User: The target is a BLUF protein (sensor of blue light using FAD) from Hyphomicrobiales: MIKQTCYVSLCQAGADGRVLSMFRDILTVSQRNNRANGLSGYLLFDRHYFAQVLEGDPRVVDATIARIKDDPRHRDIVLLGYRERRVRQFEGWAMGGAMIEAIHDREILLRRGLDSKGWQRKLDGEGLINLALDFAASRSTDI

The starting design is a 68-residue minibinder: SLLEEKMEELKYMLGVLAEYEEFYNKLMKENPEENKNFLKFLEVKMKIARKAIKKLKKIVKKLWKESQ

Predicted starting complex, target first:
């Protein structure tokens, strides 16, 4: 059995707007940690908010979430919940990622009943997982 | 107006493209091999942004002519 845990957080980028450097750094660290700990997942970012799903062994997922809460790159972490499964949904990604561009990605968001302003407030865990799968399928991600 | 809306969208996308290009160039100077996956990500995002900008420029030009 694996656990999928979802959360949203606020990006703590500086006033100079170095959000791309922060996104790259978070992906790099997450990919390294996830490979080492047997986790997979997906990270969505709209320049202001992160939304992430982590999946793997329940104890490892819980320990990883605890460490993420201490990461200075994001604040105001809100857990969206968790579920258990037998099969992973993000197996190919130690941590996948997508930048949500409000104008370009409007259609993907609308298909899930979302818009670019407040999508993070309207998500539950299942919604986040489905949205992440939509972005993963759209070829807007790297490895 | 629709013209004003599309001009604001164009301005936004030009800023997004410039941000991606700046970061791409930064990573190319630092360590392109170590950053090759993120460089590929940026290449995809820049391509998409350029297509969107091209379409927006055509829309703005058409709307501007109609407002004359």
């Amino acid at each position: 059995m694996i656990k999928q845990t979802c959360y949203v957080s606020l990006c703590q980028a500086g006033a100079d707007g170095r959000v791309l450097s922060m996104f790259r750094d978070i992906l790099t660290v997450s990919q390294r940690n996830n490979r080492a700990n047997g986790l997979s997942g997906y990270l969505l970012f709209d320049r202001h908010y992160f939304a992430q799903v982590l999946e793997g062994d329940p104890r490892v997922v819980d320990a990883t979430i605890a460490r993420i809460k201490d990461d200075p790159r994001h604040r105001d972490i809100v857990l969206l919940g968790y579920r258990e499964r037998r099969v992973r949904q993000f197996e190919g990604w130690a941590m996948g990622g997508a930048m949500i561009e409000a104008i370009h990605d409007r259609e993907i968001l609308l298909r899930r009943g979302l818009d670019s302003k407040g999508w993070q407030r309207k998500l539950d865990g299942e919604g986040l997982i489905n949205l992440a799968l939509d972005f993963a399928a759209s070829r807007s991600t790297d490895i | 107006s629709l013209l004003e809306e599309k001009m604001e969208e164009l301005k936004y996308m030009l800023g997004v493209l410039a941000e991606y290009e700046e970061f791409y160039n930064k990573l190319m100077k630092e360590n392109p091999e170590e950053n090759k996956n993120f460089l590929k990500f940026l290449e995809v995002k820049m391509k998409i942004a350029r297509k969107a900008i091209k379409k927006l420029k055509k829309i703005v030009k058409k709307l501007w002519k109609e407002s004359q």

How does it sit?

Advisor: Nothing here is measured in a lab: structures are computed, and effects are judged by how a prediction model rates the interface.

From the binder's first helix, E9, Y12 and M13 gather around target I103, while E19, Y20 and F23 surround target L20. From the second, F38 and F41 cover target F23, K45 hydrogen-bonds to the target's M99 backbone, and I48 meets target H104.

User: What does the first step, E19T+F38W, do?

Advisor: E19 rests on target L20 and forms a salt bridge with target R47, while F38 lies against the target's F23, R24 and L27. The pair is strongly disfavored by the calculation, leaving no reliable pose. Threonine lacks the charge and tryptophan may crowd the site, but either could be responsible.

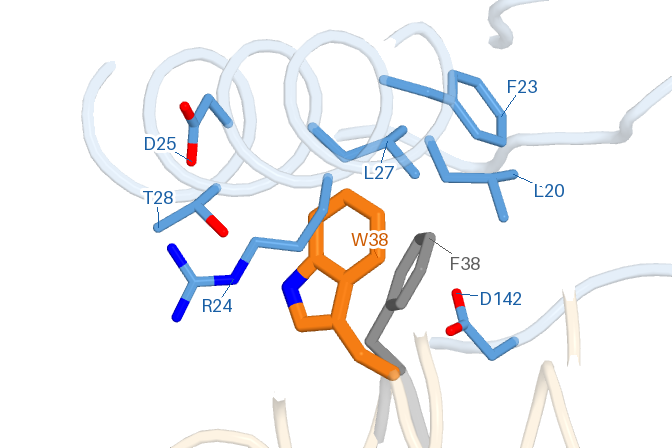
F38W overlaid on the earlier pose near target F23, R24 and L27, with the old side chain gray, the new orange and the target blue. Dashes in these pictures mark polar contacts in a single prediction; the text follows the consensus of the predictions, so the two can differ.

User: And Y20L alone?

Advisor: Y20 leans on target L20 and hydrogen-bonds to target E101. The swap is predicted to weaken binding greatly, and the binder's placement becomes uncertain. Leucine probably cannot span that space as tyrosine's ring and hydroxyl do.

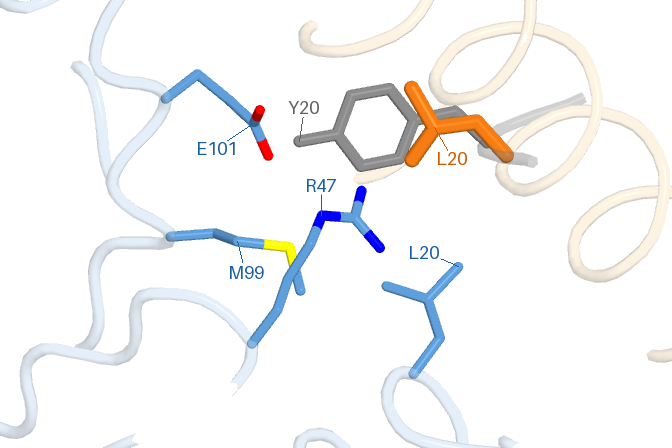
Y20L beside target L20 and E101.

User: What about E9Q+F41I?

Advisor: E9 touches target I103 and pairs with target R106; F41 contacts the target's F23, M99 and T141. Together the swaps are predicted to be very damaging, with no dependable pose. Losing either the charge or the flat ring could explain it.

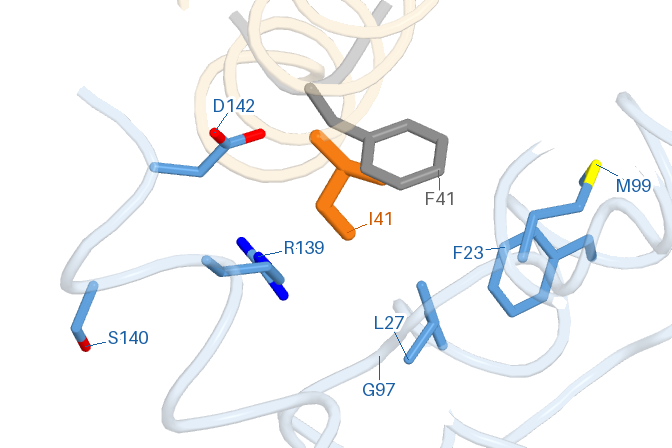
F41I near target F23, G97 and M99.

User: How does N37E+A52S fare?

Advisor: Both sit in the second helix, where N37 grazes target I143 and A52 has no stable partner. The calculation favors the pair, making this the current lead. S52 brushes target H104 and M13 now packs against it, while E37 has no consistent contact and F41 loses target M99. These small shifts do not clearly explain the gain.

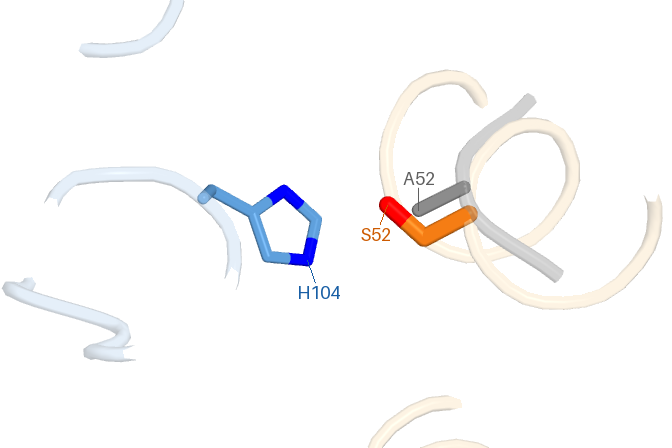
A52S beside target H104.

User: What happens with L14I?

Advisor: L14, in the first helix, makes no lasting target contact. The swap is predicted to be tolerated, with essentially no change, and is not kept. I14 also stays clear of the target, probably explaining the indifference, though the lead's salt bridge from E30 to target R24 disappears.

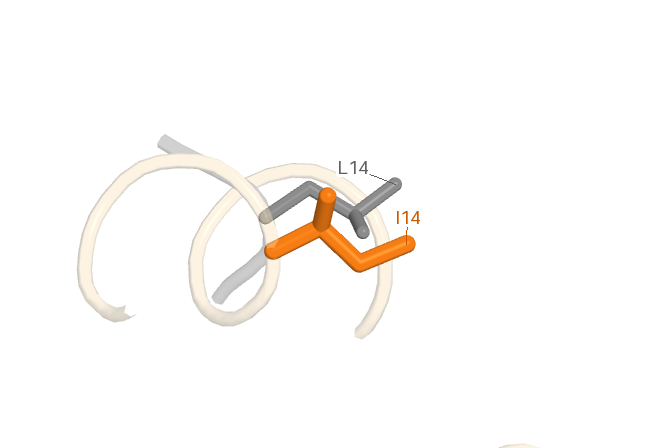
L14I, with no target residue close enough to draw.

User: And E19I?

Advisor: E19 still contacts target L20 and R47. Replacing it is predicted to weaken binding sharply, and no convincing pose remains. Isoleucine could pack against leucine but cannot pair with arginine, which suggests that the acidic group matters.

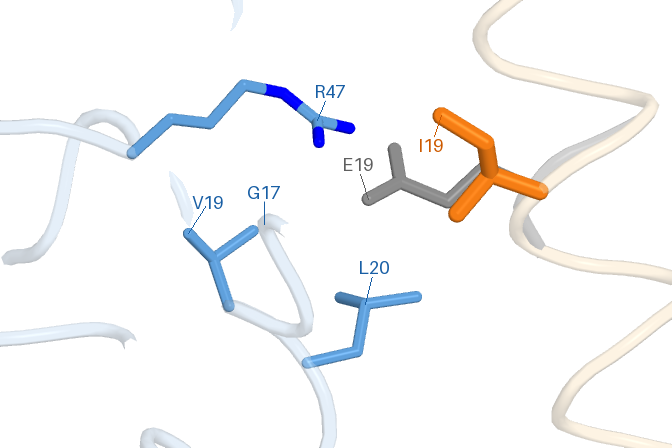
E19I overlaid on the earlier pose near target L20 and R47.

User: What about F23L+S52N?

Advisor: Binder F23 spreads across the target's L20, S21 and R24, while S52 skims target H104. The calculation strongly disfavors the pair and cannot place the binder reliably. Leucine may fit that helical surface poorly, or asparagine may be too bulky.

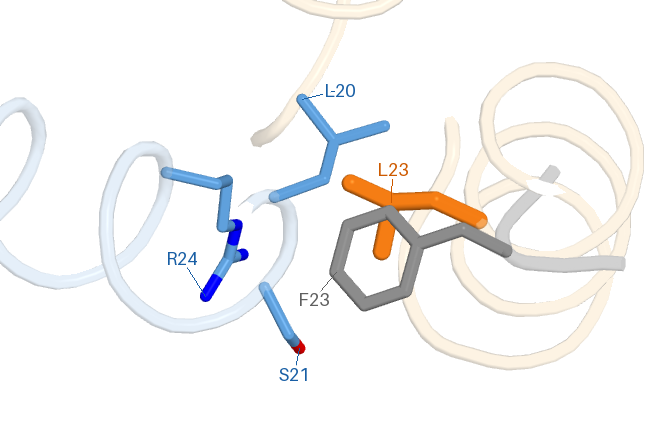
F23L facing target L20, S21 and R24.

User: How about L27Q+I48H?

Advisor: Binder L27 lightly touches target R24, and I48 rests on target H104. The predicted damage is severe, with no trustworthy pose. Both swaps put polar groups in place of hydrocarbon, so lost nonpolar packing is a plausible cause.

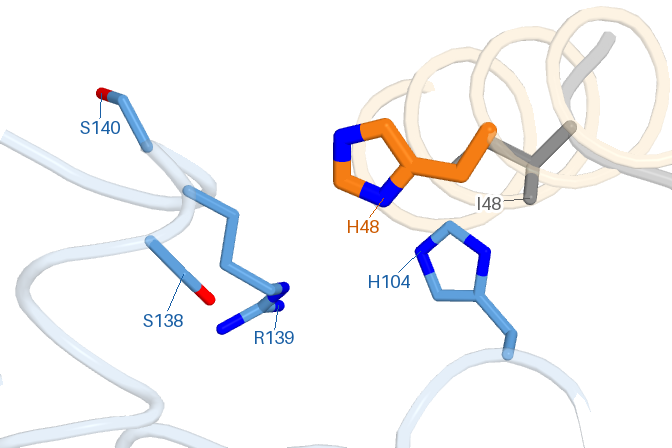
I48H near target H104 and R139.

User: And E19M+F23K+L27Q+I48Q?

Advisor: The old residues contact the target's L20, S21, R24, R47 and H104. This set is heavily disfavored by the calculation, and the pose is unresolved. It removes E19's charge and brings a lysine near target R24, possibly causing repulsion, but no single swap can be blamed.

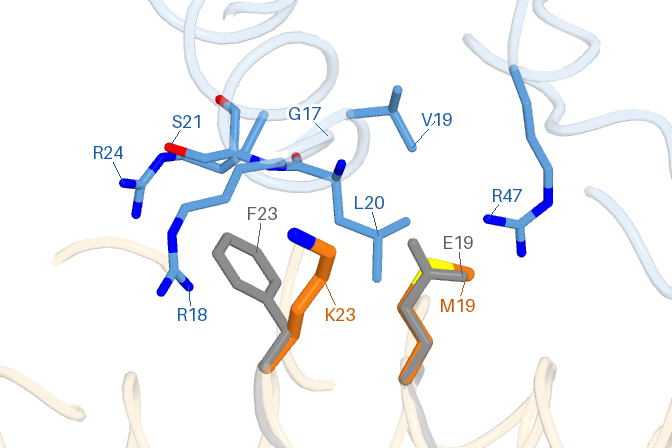
E19M+F23K overlaid on the earlier pose near target L20, R24 and R47.

User: What does M13R+E19I do?

Advisor: M13 lies against target I103 and H104, and E19 pairs with target R47. Predicted binding falls steeply, without a credible pose. E19I already does that alone, so little can be learned about R13.

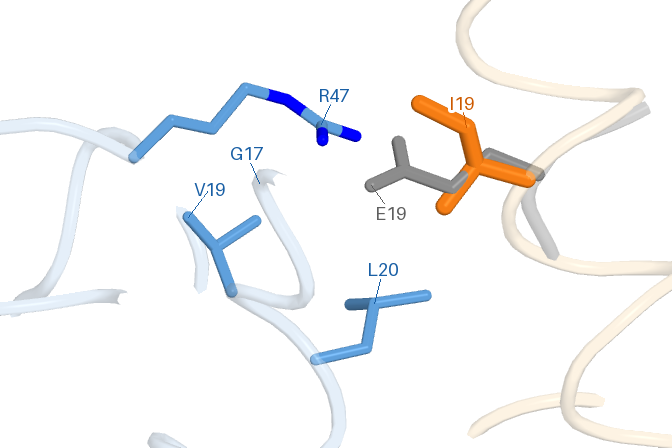
E19I overlaid on the earlier pose beside target L20 and R47.

User: What about E19L+F23L+N35L+A49L?

Advisor: Binder E19 and F23 flank target L20, N35 hydrogen-bonds to target R24, and A49 grazes target H104. The combination is predicted to be highly damaging, and no clear pose emerges. The leucines remove polar partners for target R47 and R24, which extra hydrophobicity apparently cannot replace.

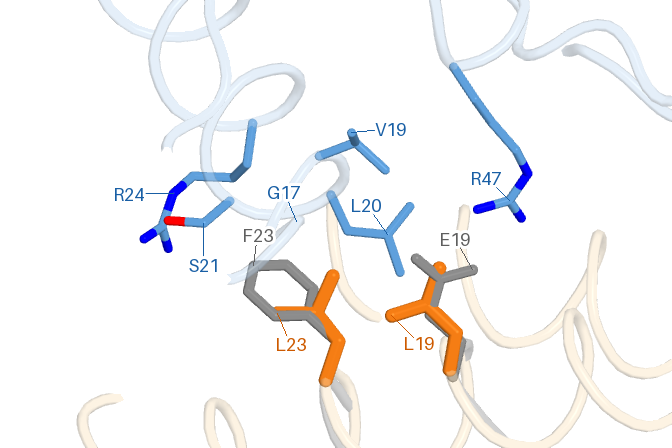
E19L+F23L overlaid on the earlier pose near target L20, R24 and R47.

User: And E9Y+K26A?

Advisor: In the current lead, E9 packs against target I103 and K26 just reaches target S21. The calculation strongly disfavors this step, leaving the placement uncertain. Tyrosine may be too bulky and gives up the charge near target R106, though K26A could contribute.

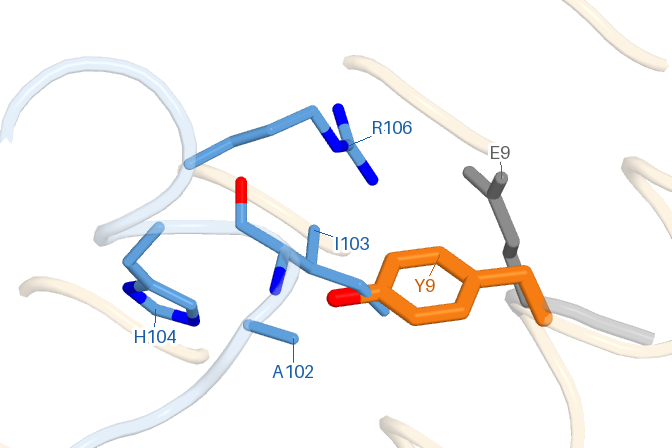
E9Y overlaid on the earlier pose near target I103 and R106.

User: How does Y20F+K26G fare?

Advisor: Y20 contacts target L20 and E101, while K26 brushes target S21. Binding is predicted to weaken greatly, with no settled pose. Phenylalanine lacks the hydroxyl, but glycine can destabilize a helix, so the cause is ambiguous.

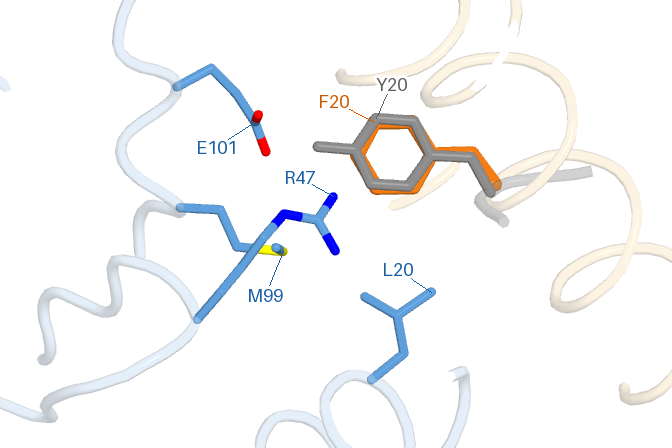
Y20F beside target L20 and E101.

User: What about V16Y+F23T+E30Q+I48W?

Advisor: V16 skims target R47 and E101, binder F23 covers target L20, S21 and R24, E30 pairs with that arginine, and I48 meets target H104. The set is predicted to do major damage and yields no reliable pose. Added bulk, reduced packing at position 23 and the lost charge are all candidates.

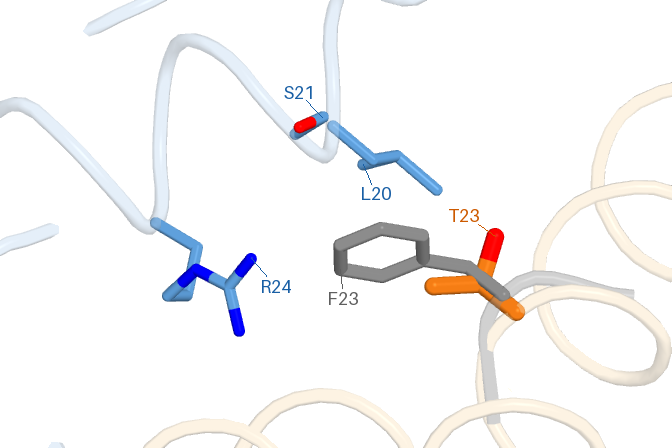
F23T overlaid on the earlier pose near target L20, S21 and R24.

User: And K45E?

Advisor: K45 hydrogen-bonds to the target's M99 backbone. Reversing its charge is predicted to strengthen binding, and this becomes the current lead. E45 retains a backbone hydrogen bond, packs against target M99 and forms a salt bridge with target R139. Removing a positive charge near that arginine probably helps.

Elsewhere, V16 settles against target E101, E37 pairs with target R35 and F41 reaches target G97. Y20's hydrogen bond and E30's salt bridge vanish, so neither seems indispensable.

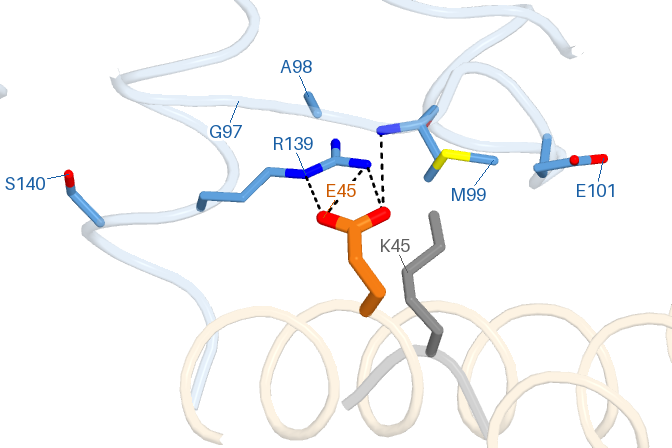
K45E near target M99 and R139.

User: What does F38M do?

Advisor: F38 lies across the target's F23, R24 and L27. The calculation disfavors the swap, so phenylalanine stays. M38 keeps target F23 and R24 but misses target L27, and E45 loses its backbone hydrogen bond, although E37 gains contact with target Q31. The ring probably fills this patch better than a flexible chain.

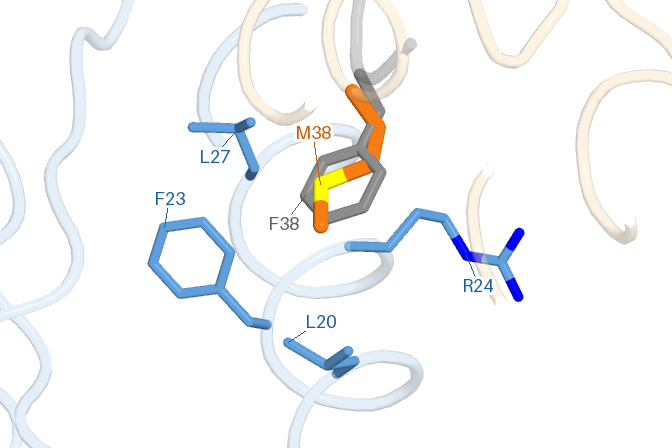
F38M facing target F23, R24 and L27.

User: How about F23V+F41D?

Advisor: Binder F23 covers the target's L20, S21 and R24, and F41 meets its F23, G97 and M99. The pair is predicted to weaken binding substantially. V23 retains only target L20, and D41 merely brushes target L27. Binder L27 moves onto target R24, but N35 loses its hydrogen bond there. Reduced packing and a charge facing a nonpolar patch probably both cost something.

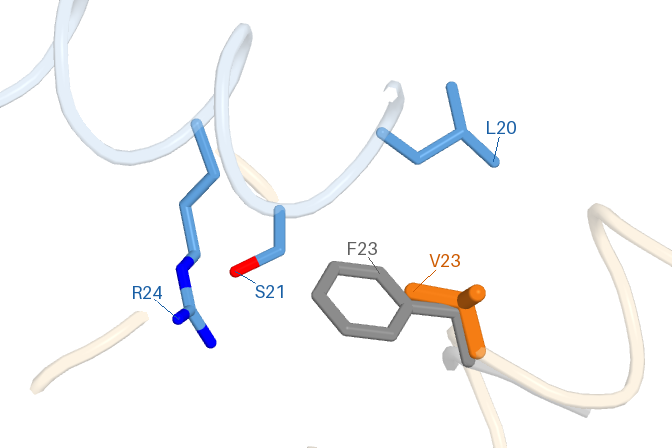
F23V near target L20, S21 and R24.

User: And Y12W+F23M+E45Q+I48L?

Advisor: Y12 hydrogen-bonds to target E101, binder F23 covers target L20, S21 and R24, E45 engages target M99 and R139, and I48 now rests on that arginine. The combination is predicted to be advantageous and becomes the current lead.

W12 packs against target R47, while M23 holds target L20 and S21, leaving target R24 to binder L27. Q45 keeps the contacts with target M99 and hydrogen-bonds to target R139, suggesting that a negative charge is optional. L48 meets target H104 and I143. Y20 regains its bond to target E101 and S52 reaches target I103, though F38 loses target F23. Better overall packing may explain the gain, but no swap earns individual credit.

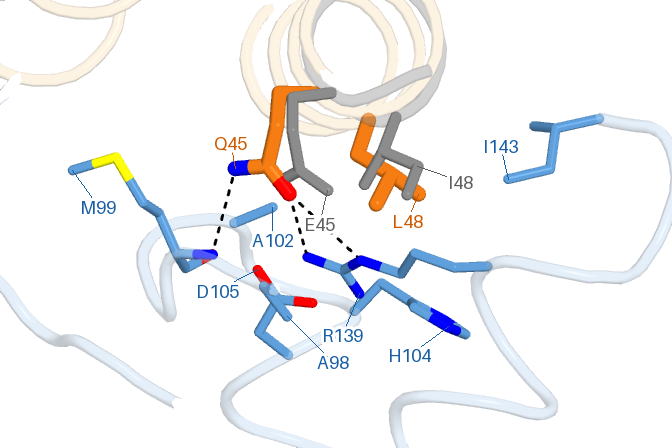
E45Q+I48L near target M99, H104, R139 and I143.

User: Which design is best overall?

Advisor: That last one, carrying Y12W+F23M+N37E+K45Q+I48L+A52S relative to the start. The calculation favors it by a wide margin over the starting design and models its interface confidently.

Its sequence is: SLLEEKMEELKWMLGVLAEYEEMYNKLMKENPEENKEFLKFLEVQMKLARKSIKKLKKIVKKLWKESQ

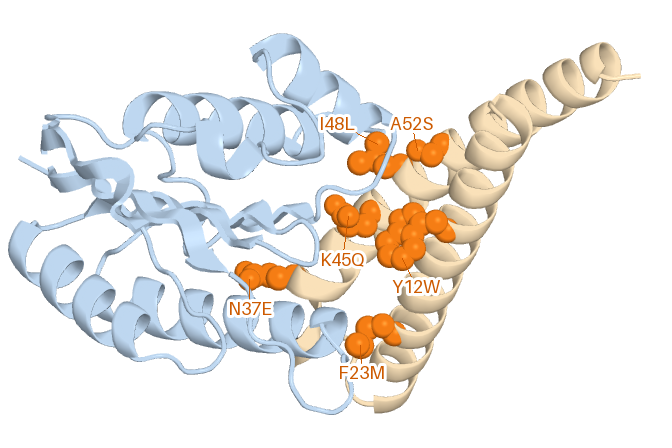
The final complex, target pale blue and binder pale orange, with side chains that differ from the start as orange spheres.

User: What does this target want from a binder?

Advisor: The predictions favor nonpolar packing bordered by partners for the target's arginines. Single swaps give the clearest evidence, supporting glutamate at binder position 19 for target R47, tyrosine at 20 against target L20, phenylalanine at 38 against target R24 and L27, and glutamate over lysine at 45, near target M99 and R139. Glutamine also suits 45 in the best design.

Combined swaps point more tentatively to phenylalanine at 41, methionine or phenylalanine at 23, and leucine or isoleucine at 48. In the final model, E9 and E37 pair with target R106 and R35, N35 bonds to target R24, and S52, K55 and L56 enclose target I103.

The predictions argue against removing the acid at 19, trading the rings at 20 or 38 for aliphatic chains, and keeping lysine at 45. Short or charged side chains at 23 and 41, and polar or very bulky ones at 48, also look risky, though they appear only alongside other swaps.